Student: The target is the iron-sulfur cluster assembly SufBD family protein PH0883 from Pyrococcus horikoshii: MLLNGEDGSMTIKINHVKEYEALVEIYKKEGLDTSLFGNRIAAIIISGDKIIGLNSVPGVKIRGEEVENGVKADIEIADNVKLPFPIHLCTGYLRSEGYQKVIFNIKIGKNSIVKFTSHCIFPYAKDFSHEALTSIKVGENSWVSYEDEHIHGEGVRMISKTEIELNKNARYTGKFSLTKHRAKELKLEMIANLGERSVLELESKVKAVKDDSVEVREVAYLKGAYSRANLKSTVIAFDEARANVVNEAYGFGDYAKGHVECHEIVKGNADVQTVPLLRVKNDKAELTHEASIGRINEAQLMQLMAKGLTDEEATELIIRGLLGEY

The starting binder is a nanobody, numbered sequentially along its chain: EVQLVESGGGLVQPGGSLTLSCAASGFTFSSYSLAWYRQAPGKKRELVAGITSGGSTVYMDSVKGRFTISRDNAKNSVYLQMNSLRAEDTAVYYCAKITWYRGSYDYWGQGTLVTVSS

In silico complex, binder last:
């Protein structure tokens, strides 16, 4: 079944009212922004293989197609669009077991400024596989911000692949966070192609605990002259968790500048491997990297807890001290 | 299945001593930090003493110099030697395995009661 948002319409379409309300309650409990469910917010709200909410605003066309085990969505932002509110992408799965595949194709026109707020909401998952494929094409002189924070249950296996294309003077700032809930099994891959004078900023934060397995690969191809990329990955791994992080930057354009930051915080028997791959293909390109590897002193952590802090508060304080103001 | 069983509590006069014991099973004991917590009536549960897998120890301020935590990896046991006991030490004492998933840990046994009174 195909569902389309109408251009220029402030029409909110909500199917399955009880399931929609359940997602709103989860946002409240987890401290996420419930104003994202407002009627002036362009949005697609997914639960399982159903589109349960769809809203378009002037300059934003959202078309969704319900498919077996998931949803495909095309999101188009017109030229010269400067949105005052974010575009909301909510991907929910409220059952304990199953499979979901989501495909987002996002095109931003020229001279536009937009923000995406994305949440994957799987709070009850015990044996659930999620596959996400995202394509983002950013038109000339446009500035895109994309923030993604996840709520997971104990048994999520997630594969997420994102391709980003930046045209001349385009800017993309992306943030991914999975630190408050169980990663269990996570594979993230982000590949970006940068045009002339474009700017990419990516930041990912993942906490792995117990026997979690995390793989992160972030790749920047600095093809255009004066293109710039900053890739920052923070991995916190405790217990017996395993994490593998590969950050790649390829300098092709004249005066291209890339920087890769890898921060590891390790406690217990966790095994973390980070690999920067920097390849300068142009004498006028400059690629740099910075890495820090810190092992949490458990005695220091317990000392803070003995002074009345929760383990989350004490951990956050120590991490801030190791990484500065992140 | 993680099990932590506390023992050794009782009634003791101010200035007296007790040794608490905790028998552990269901996990690789030598790989984890252990801690003693206590909870008095009407108060929040608080960390009293901790010991890392490597043997380093931590104490809350009010028990430093009076309490000693130790561990025996061969017996999968952790101990709390409590000396110079005061009325304010009256509480139920719990031992805990330290994990970093969603808090310190999710499991609380029955604990062992320590009462310090004249």
């Amino acid at each position: 079944m195909l569902l389309n948002g109408e251009d220029g319409s402030m029409t909110i379409k909500i199917n399955h009212v009880k399931e929609y309300e359940a997602l709103v309650e989860i946002y409240k409990k987890e401290g996420l922004d419930t104003s994202l469910f407002g009627n002036r917010i362009a949005a697609i709200i997914i639960s399982g293989d159903k589109i349960i909410g769809l809203n378009s605003v002037p300059g934003v066309k959202i078309r969704g197609e319900e498919v077996e085990n998931g949803v495909k969505a095309d999101i188009e932002i017109a030229d010269n669009v400067k949105l005052p509110f974010p575009i909301h992408l909510c991907t929910g799965y409220l059952r304990s077991e199953g499979y979901q595949k989501v495909i987002f194709n996002i095109k931003i026109g020229k001279n536009s400024i937009v923000k995406f707020t994305s949440h994957c909401i799987f709070p009850y998952a015990k044996d659930f596989s999620h596959e996400a494929l995202t394509s983002i094409k950013v038109g000339e002189n446009s500035w895109v911000s994309y923030e993604d924070e996840h709520i997971h249950g104990e048994g999520v296996r997630m594969i997420s692949k994102t391709e980003i294309e930046l045209n001349k003077n385009a800017r993309y700032t992306g943030k991914f966070s999975l630190t408050k809930h169980r990663a269990k099994e996570l594979k993230l891959e982000m590949i970006a192609n940068l045009g002339e004078r474009s700017v990419l900023e990516l930041e990912s934060k993942v906490k792995a605990v117990k026997d979690d397995s995390v793989e992160v690969r972030e790749v920047a191809y600095l093809k255009g002259a004066y293109s710039r990329a900053n890739l920052k990955s923070t991995v916190i791994a405790f217990d017996e968790a395993r994490a593998n992080v590969v950050n790649e930057a390829y300098g092709f354009g004249d005066y291209a500048k890339g920087h890769v930051e890898c921060h590891e915080i390790v406690k217990g028997n966790a095994d973390v491997q980070t690999v920067p791959l920097l390849r300068v293909k142009n004498d006028k390109a400059e690629l740099t990297h910075e890495a820090s590897i810190g092992r949490i002193n458990e005695a220091q952590l317990m000392q803070l807890m003995a002074k009345g802090l929760t383990d989350e508060e004490a951990t956050e304080l120590i991490i801030r001290g190791l990484l500065g103001e992140y | 299945e993680v099990q932590l069983v506390e023992s050794g509590g009782g009634l003791v006069q101010p200035g007296g001593s007790l040794t608490l014991s905790c028998a552990a099973s269901g996990f690789t004991f030598s790989s984890y930090s252990l801690a003693w917590y206590r909870q008095a009536p009407g108060k929040k549960r608080e960390l009293v003493a901790g010991i890392t897998s490597g043997g380093s120890t931590v104490y809350m301020d009010s028990v430093k110099g009076r309490f000693t935590i130790s561990r025996d990896n061969a017996k999968n046991s952790v101990y709390l030697q409590m000396n110079s006991l005061r009325a304010e030490d009256t509480a139920v004492y719990y031992c805990a395995k330290i994990t970093w998933y969603r808090g310190s840990y999710d499991y609380w046994g029955q604990g062992t009661l320590v009462t310090v009174s004249s």

What does the site look like?

Tutor: The target's helices present hydrophobic L301, M302, M305 and A306 among charged E298, K307, D311 and E312. Nearby are K267 on a strand and D239 and E240 in a loop. Every structure and binding verdict here is computed, not measured. The starting nanobody has no reliable pose. Each design adds binder mutations to the parent, the best design so far.

Student: Is S33→T/S56→T/G103→P better, worse or a tie?

Tutor: Worse, by prediction, so the parent stays. There is one mutation in each CDR, but neither design settles into a dependable pose, so contacts cannot explain the loss.

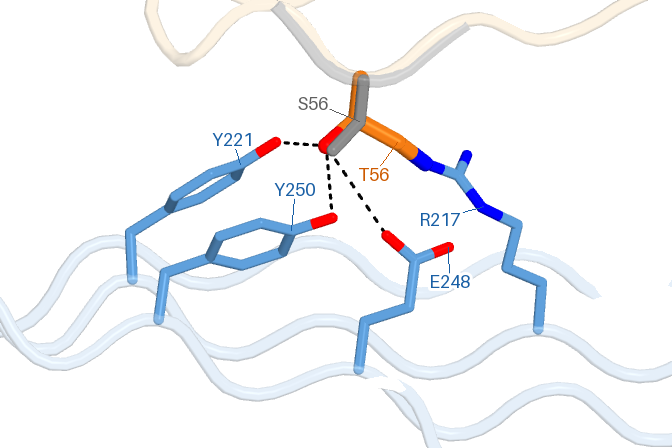
S56→T is shown with the old binder laid onto the new pose, the old side chain gray, the new one orange, and target R217, Y221, E248 and Y250 blue. Here and below, any dashes link polar atoms that lie close in one sampled model; the text follows the consensus of the predictions, so the two can differ.

Student: Does S53→R/K97→A/G103→P gain or lose affinity?

Tutor: It gains predicted affinity and becomes the parent. A credible pose appears, with R53 in CDR2 forming a salt bridge to target E298 and P103 in CDR3 resting against target D311 and E312. The binder's A97 makes no lasting contact. Arginine suits the acidic partner and proline may stiffen the loop, but their contributions cannot be separated.

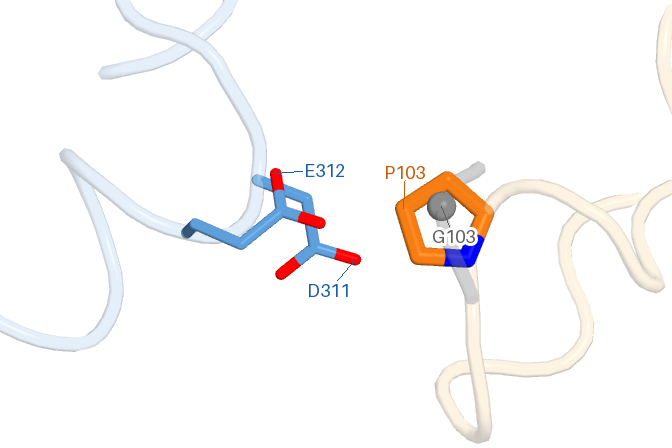
G103→P is shown beside target D311 and E312, with the old binder laid onto the new pose.

Student: Should S33→T/K64→E bind worse than the parent?

Tutor: Yes, far worse in the prediction, and it is dropped. In the parent, S33 in CDR1 hydrogen-bonds to target E298, while framework K64 has no steady partner. With both mutations the pose becomes uncertain, and neither can be blamed alone.

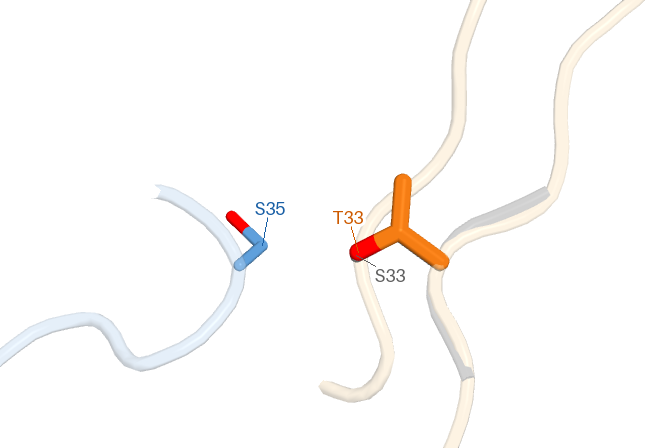
S33→T is shown near target S35, with the old binder laid onto the new pose.

Student: How would you tag S56→T/T99→I/Y105→W?

Tutor: Predicted worse, so the parent stands. The binder's S56 only grazes target A299, and its T99 and Y105 make no consistent contact. All three side chains grow and the pose is no longer reliable, though the old contacts do not reveal why.

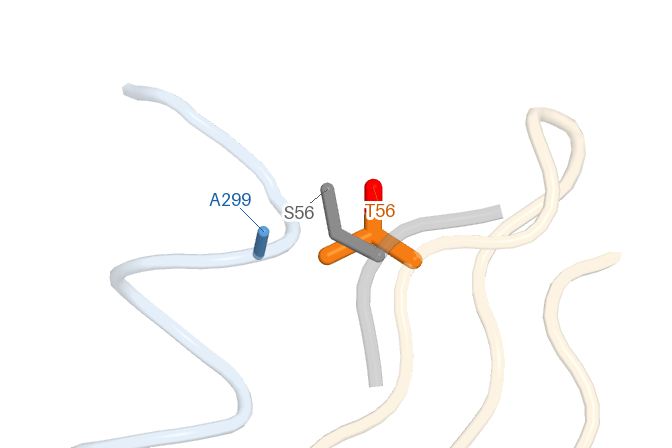
S56→T is shown beside target A299.

Student: Is affinity gained or lost with S56→Y?

Tutor: Neither, as modelled, and it is not kept. The tyrosine reaches from CDR2 to lie against target A299 and Q303 and hydrogen-bonds to Q303. That is more contact than serine makes, but added contact need not improve a design.

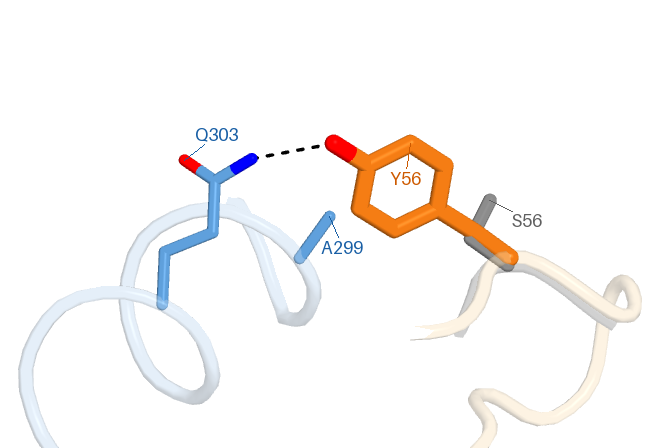
S56→Y is shown with target A299 and Q303.

Student: Would A35→G/I98→K/S104→G weaken binding?

Tutor: No, it is expected to bind about the same, so the parent stays. The binder's A35 and I98 each brush target M302. Afterwards G35 has no steady contact, K98 forms a salt bridge with target D311, and the G104 backbone hydrogen-bonds to the same aspartate. However, binder W100 comes away from target L301, M302 and M305, and binder K64 nears the like-charged target K307. Gains and losses may cancel.

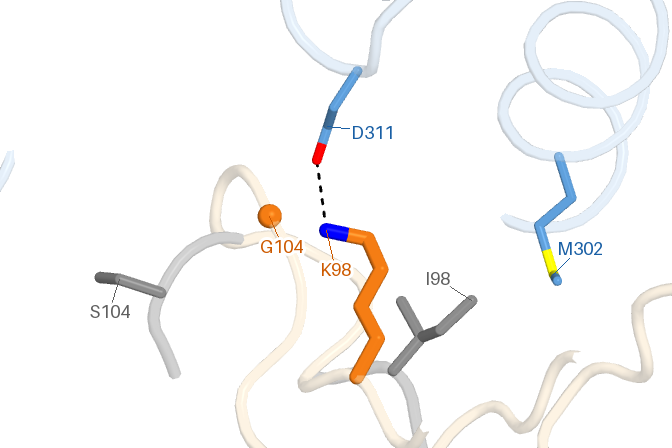
I98→K and S104→G are shown with target M302 and D311.

Student: Better, worse or a tie for I98→K/S104→G/Y105→W?

Tutor: A predicted tie, also left behind. Both links to target D311 form again, and binder W105 leans on target M305, where tyrosine had no steady hold. Binder Y101 picks up target G268 but loses its packing and hydrogen bond with target E240, which may offset the gains.

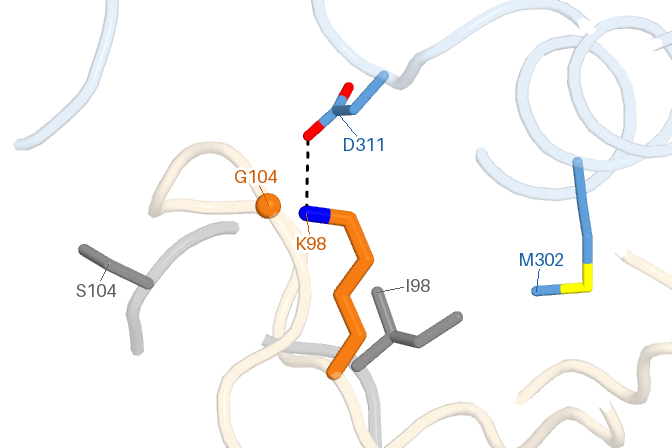
I98→K and S104→G are drawn beside target M302 and D311.

Student: Which way does affinity move with S33→T/I98→K/T99→L?

Tutor: Predicted affinity rises, and this becomes the parent. Binder T33 keeps the hydrogen bond to target E298 and adds contact with M302, plausibly through its extra methyl group. Binder K98 trades a light touch on M302 for the salt bridge to D311, while L99 has no steady partner. Elsewhere, binder V58 meets target A306, and binder W100 shifts from target M302 and M305 to K267. The credit belongs to the combination.

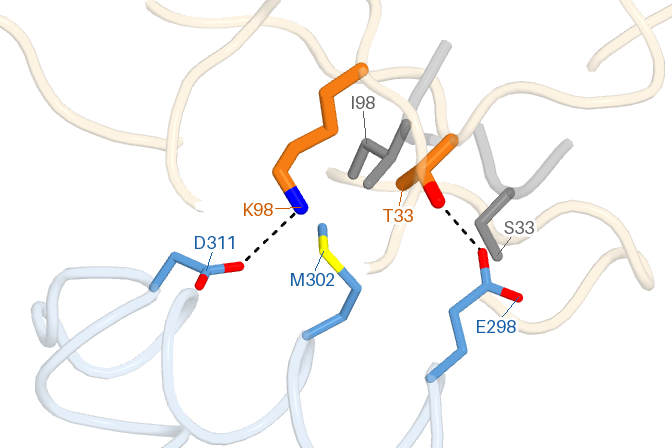
S33→T and I98→K are shown with target E298, M302 and D311.

Student: Should T52→W/S56→M/Y59→M/W100→Y/Y101→H bind worse?

Tutor: Yes, it is predicted to be far worse and is discarded. In the parent's CDR2, T52 sits against target E298 and A299, while S56 and Y59 make only glancing contacts. In CDR3, W100 covers target K267, G268, I296, E298 and L301, and Y101 lies along target D239, K267 and G268 and hydrogen-bonds to E240. No trustworthy pose survives. Smaller rings may fill that surface poorly, or tryptophan may crowd position 52.

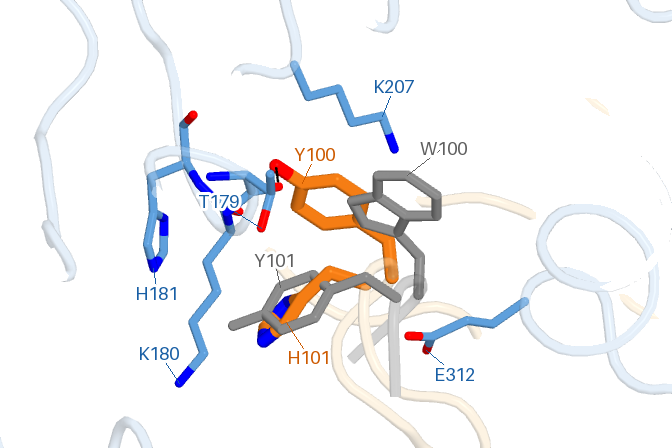
W100→Y and Y101→H are shown near target T179, K180, H181, K207 and E312, with the old binder laid onto the new pose.

Student: What tag does W100→V/Y101→L/P103→Y get?

Tutor: Far worse, by prediction, so the parent holds. The pose again becomes unreliable. Valine and leucine lack broad aromatic faces, and leucine has no hydroxyl to offer target E240. The binder also gives up the proline resting on target E312. Both this design and the previous one replace W100 and Y101, suggesting that the pair matters, though neither isolates it.

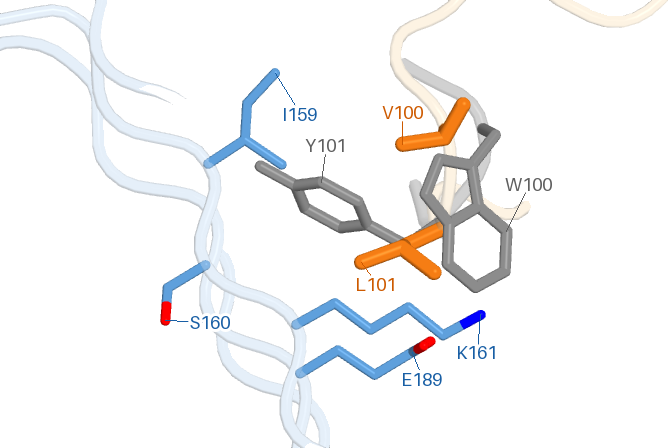
Y101→L and W100→V are shown near target I159, S160, K161 and E189, with the old binder laid onto the new pose.

Student: Does A35→G/S56→T/K64→E/S104→G/Y105→W gain or lose affinity?

Tutor: It gains slightly in the model and becomes the parent. Binder T56 sits more fully on target A299, the G104 backbone bonds to target D311, and W105 spans target M302 and M305, where this parent's tyrosine reached only M305. A large ring suits flexible methionines. Binder positions 35 and 64 make no steady contact, and Y101 loses a backbone hydrogen bond to target K267. Each mutation appeared earlier in a tie or a loss, so context seems to matter.

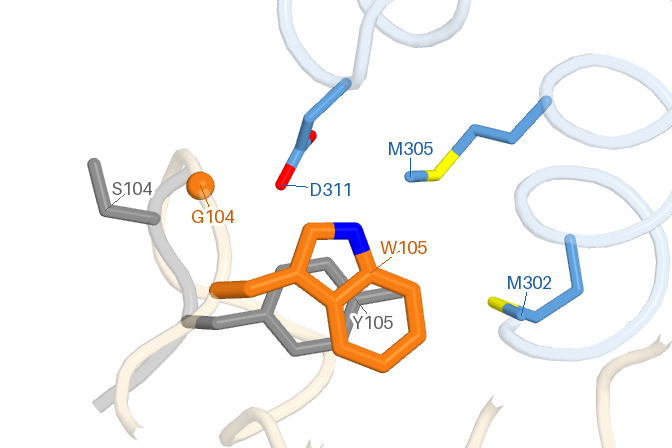
Y105→W and S104→G are shown with target M302, M305 and D311.

Student: Would S31→R bind worse than this parent?

Tutor: No, about the same by prediction, and it is not kept. Neither residue at this CDR1 position engages the target. Elsewhere, binder W100 regains target G268, while binder D61 loses its salt bridge to target K307.

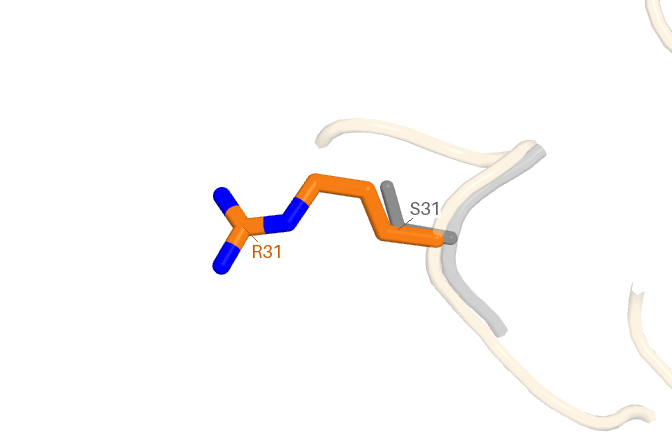
S31→R is shown with no target residue close enough to draw.

Student: Is S31→K/T33→A better, worse or level?

Tutor: Slightly worse, as computed, so the parent stays. Binder K31 finds no partner. Binder A33 still touches target M302 but has no hydroxyl for E298. Since a positive charge at 31 was just tolerated, the missing hydrogen bond is the likelier cause.

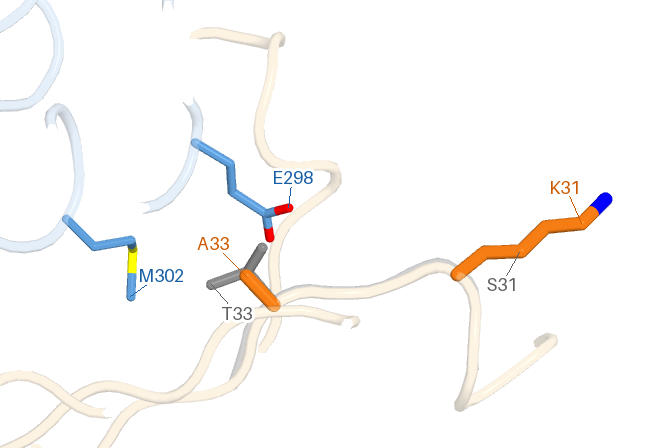
T33→A and S31→K are shown with target E298 and M302.

Student: Does L99→I/G104→N raise or lower affinity?

Tutor: It raises predicted affinity and becomes the parent. Neither new residue holds a steady target contact, and position 104 even loses its backbone bond to target D311. Yet binder W100 gains contact with target L301, and Y101 recovers its backbone bond to target K267. The effect may be indirect, with beta-branched isoleucine shaping the loop that carries those aromatics.

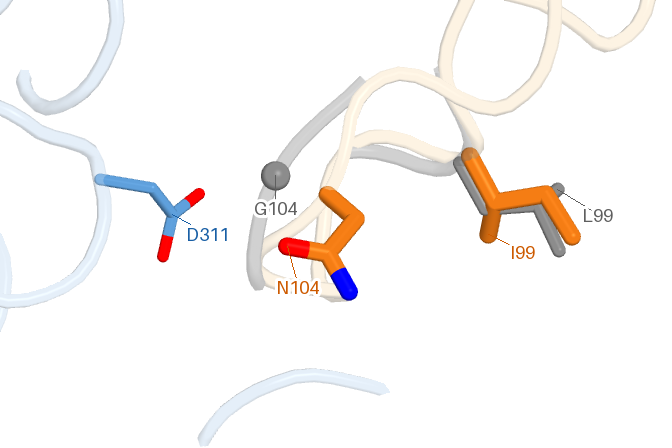
G104→N and L99→I are shown with target D311.

Student: Should S31→K/I99→L bind less well?

Tutor: Yes, it is predicted to be worse and is set aside. Neither position engages the target before or after, but binder W100 loses target L301, and binder R102 loses its salt bridge to target E240. That fits the idea that residue 99 positions its neighbours.

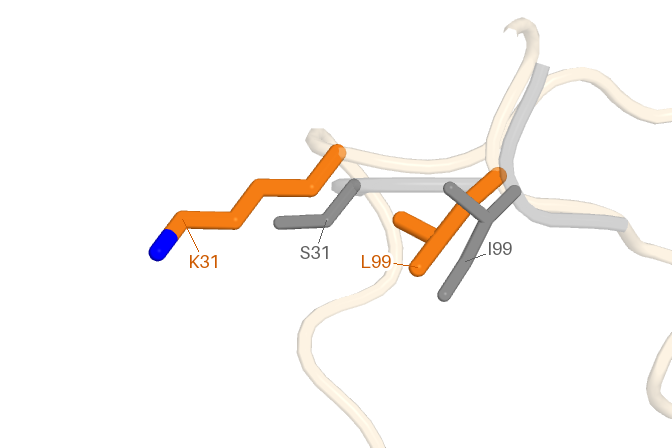
S31→K and I99→L are shown with no target residue near enough to draw.

Student: How would you tag S31→K/T33→S/I99→L?

Tutor: Worse in the prediction, leaving the parent in place. Binder S33 keeps both of threonine's contacts, with target E298 and M302, and positions 31 and 99 still have none. The contacts do not explain this loss.

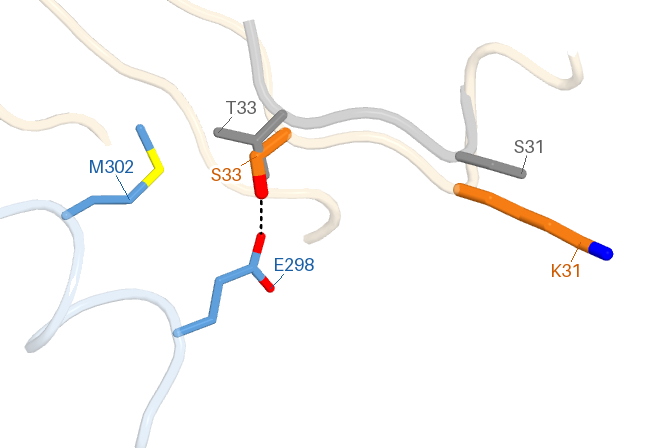
T33→S and S31→K are shown with target E298 and M302.

Student: Is affinity gained or lost with T33→S/I99→L/N104→G?

Tutor: Predicted affinity falls, and the parent stays. Binder G104 restores the backbone bond to target D311, but S33 holds only target E298, losing M302, and binder W100 slips off target L301. All three designs that return I99 to leucine do worse, which points to that mutation, although it is never made alone.

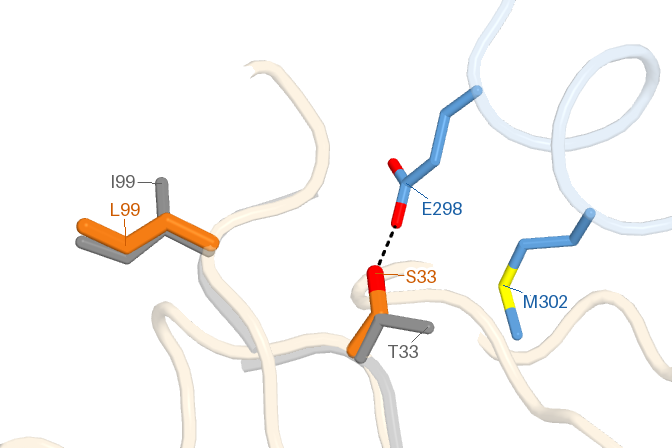
T33→S and I99→L are shown with target E298 and M302.

Student: Which design is best overall?

Tutor: The one produced by L99→I/G104→N: EVQLVESGGGLVQPGGSLTLSCAASGFTFSSYTLGWYRQAPGKKRELVAGITRGGTTVYMDSVEGRFTISRDNAKNSVYLQMNSLRAEDTAVYYCAAKIWYRPNWDYWGQGTLVTVSS

Relative to the start, it carries S33→T/A35→G/S53→R/S56→T/K64→E/K97→A/I98→K/T99→I/G103→P/S104→N/Y105→W. It is predicted to bind far better, with moderate confidence in the modelled interface.

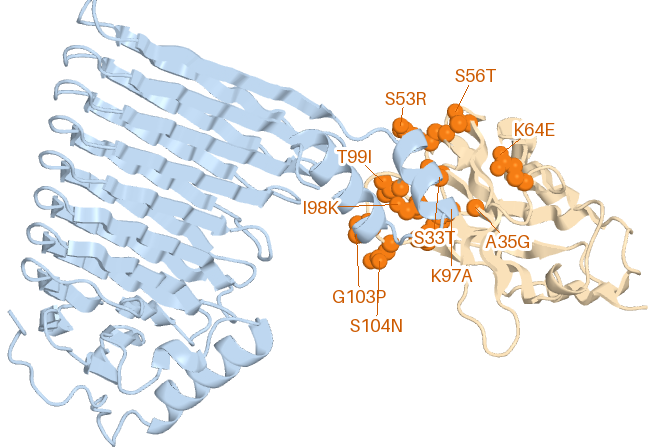
The whole final complex is shown with the target pale blue, the binder pale orange, and side chains that differ from the start as orange spheres.

Student: What does this target want from a binder?

Tutor: The predictions favor complementary charges around a hydrophobic centre. Binder R53 pairs with target E298, K98 with target D311, R102 with target D239 and E240, and D61 with target K307. Binder L47, V58 and W105 together cover the helical patch of target M302, M305 and A306, while binder T52 and T56 rest on target A299.

They also favor large aromatics at binder positions 100 and 101, around target K267 and G268, and proline at 103 against target D311 and E312. Threonine suits position 33, offering a hydroxyl to target E298 while touching M302, and isoleucine at 99 appears to support CDR3 indirectly.

The predictions argue against replacing the aromatic pair with smaller residues, removing the hydroxyl at 33, or swapping I99 for leucine. They show no benefit from a positive charge at 31 or tyrosine at 56. A new contact is best judged alongside what happens to the binder's W100 and Y101.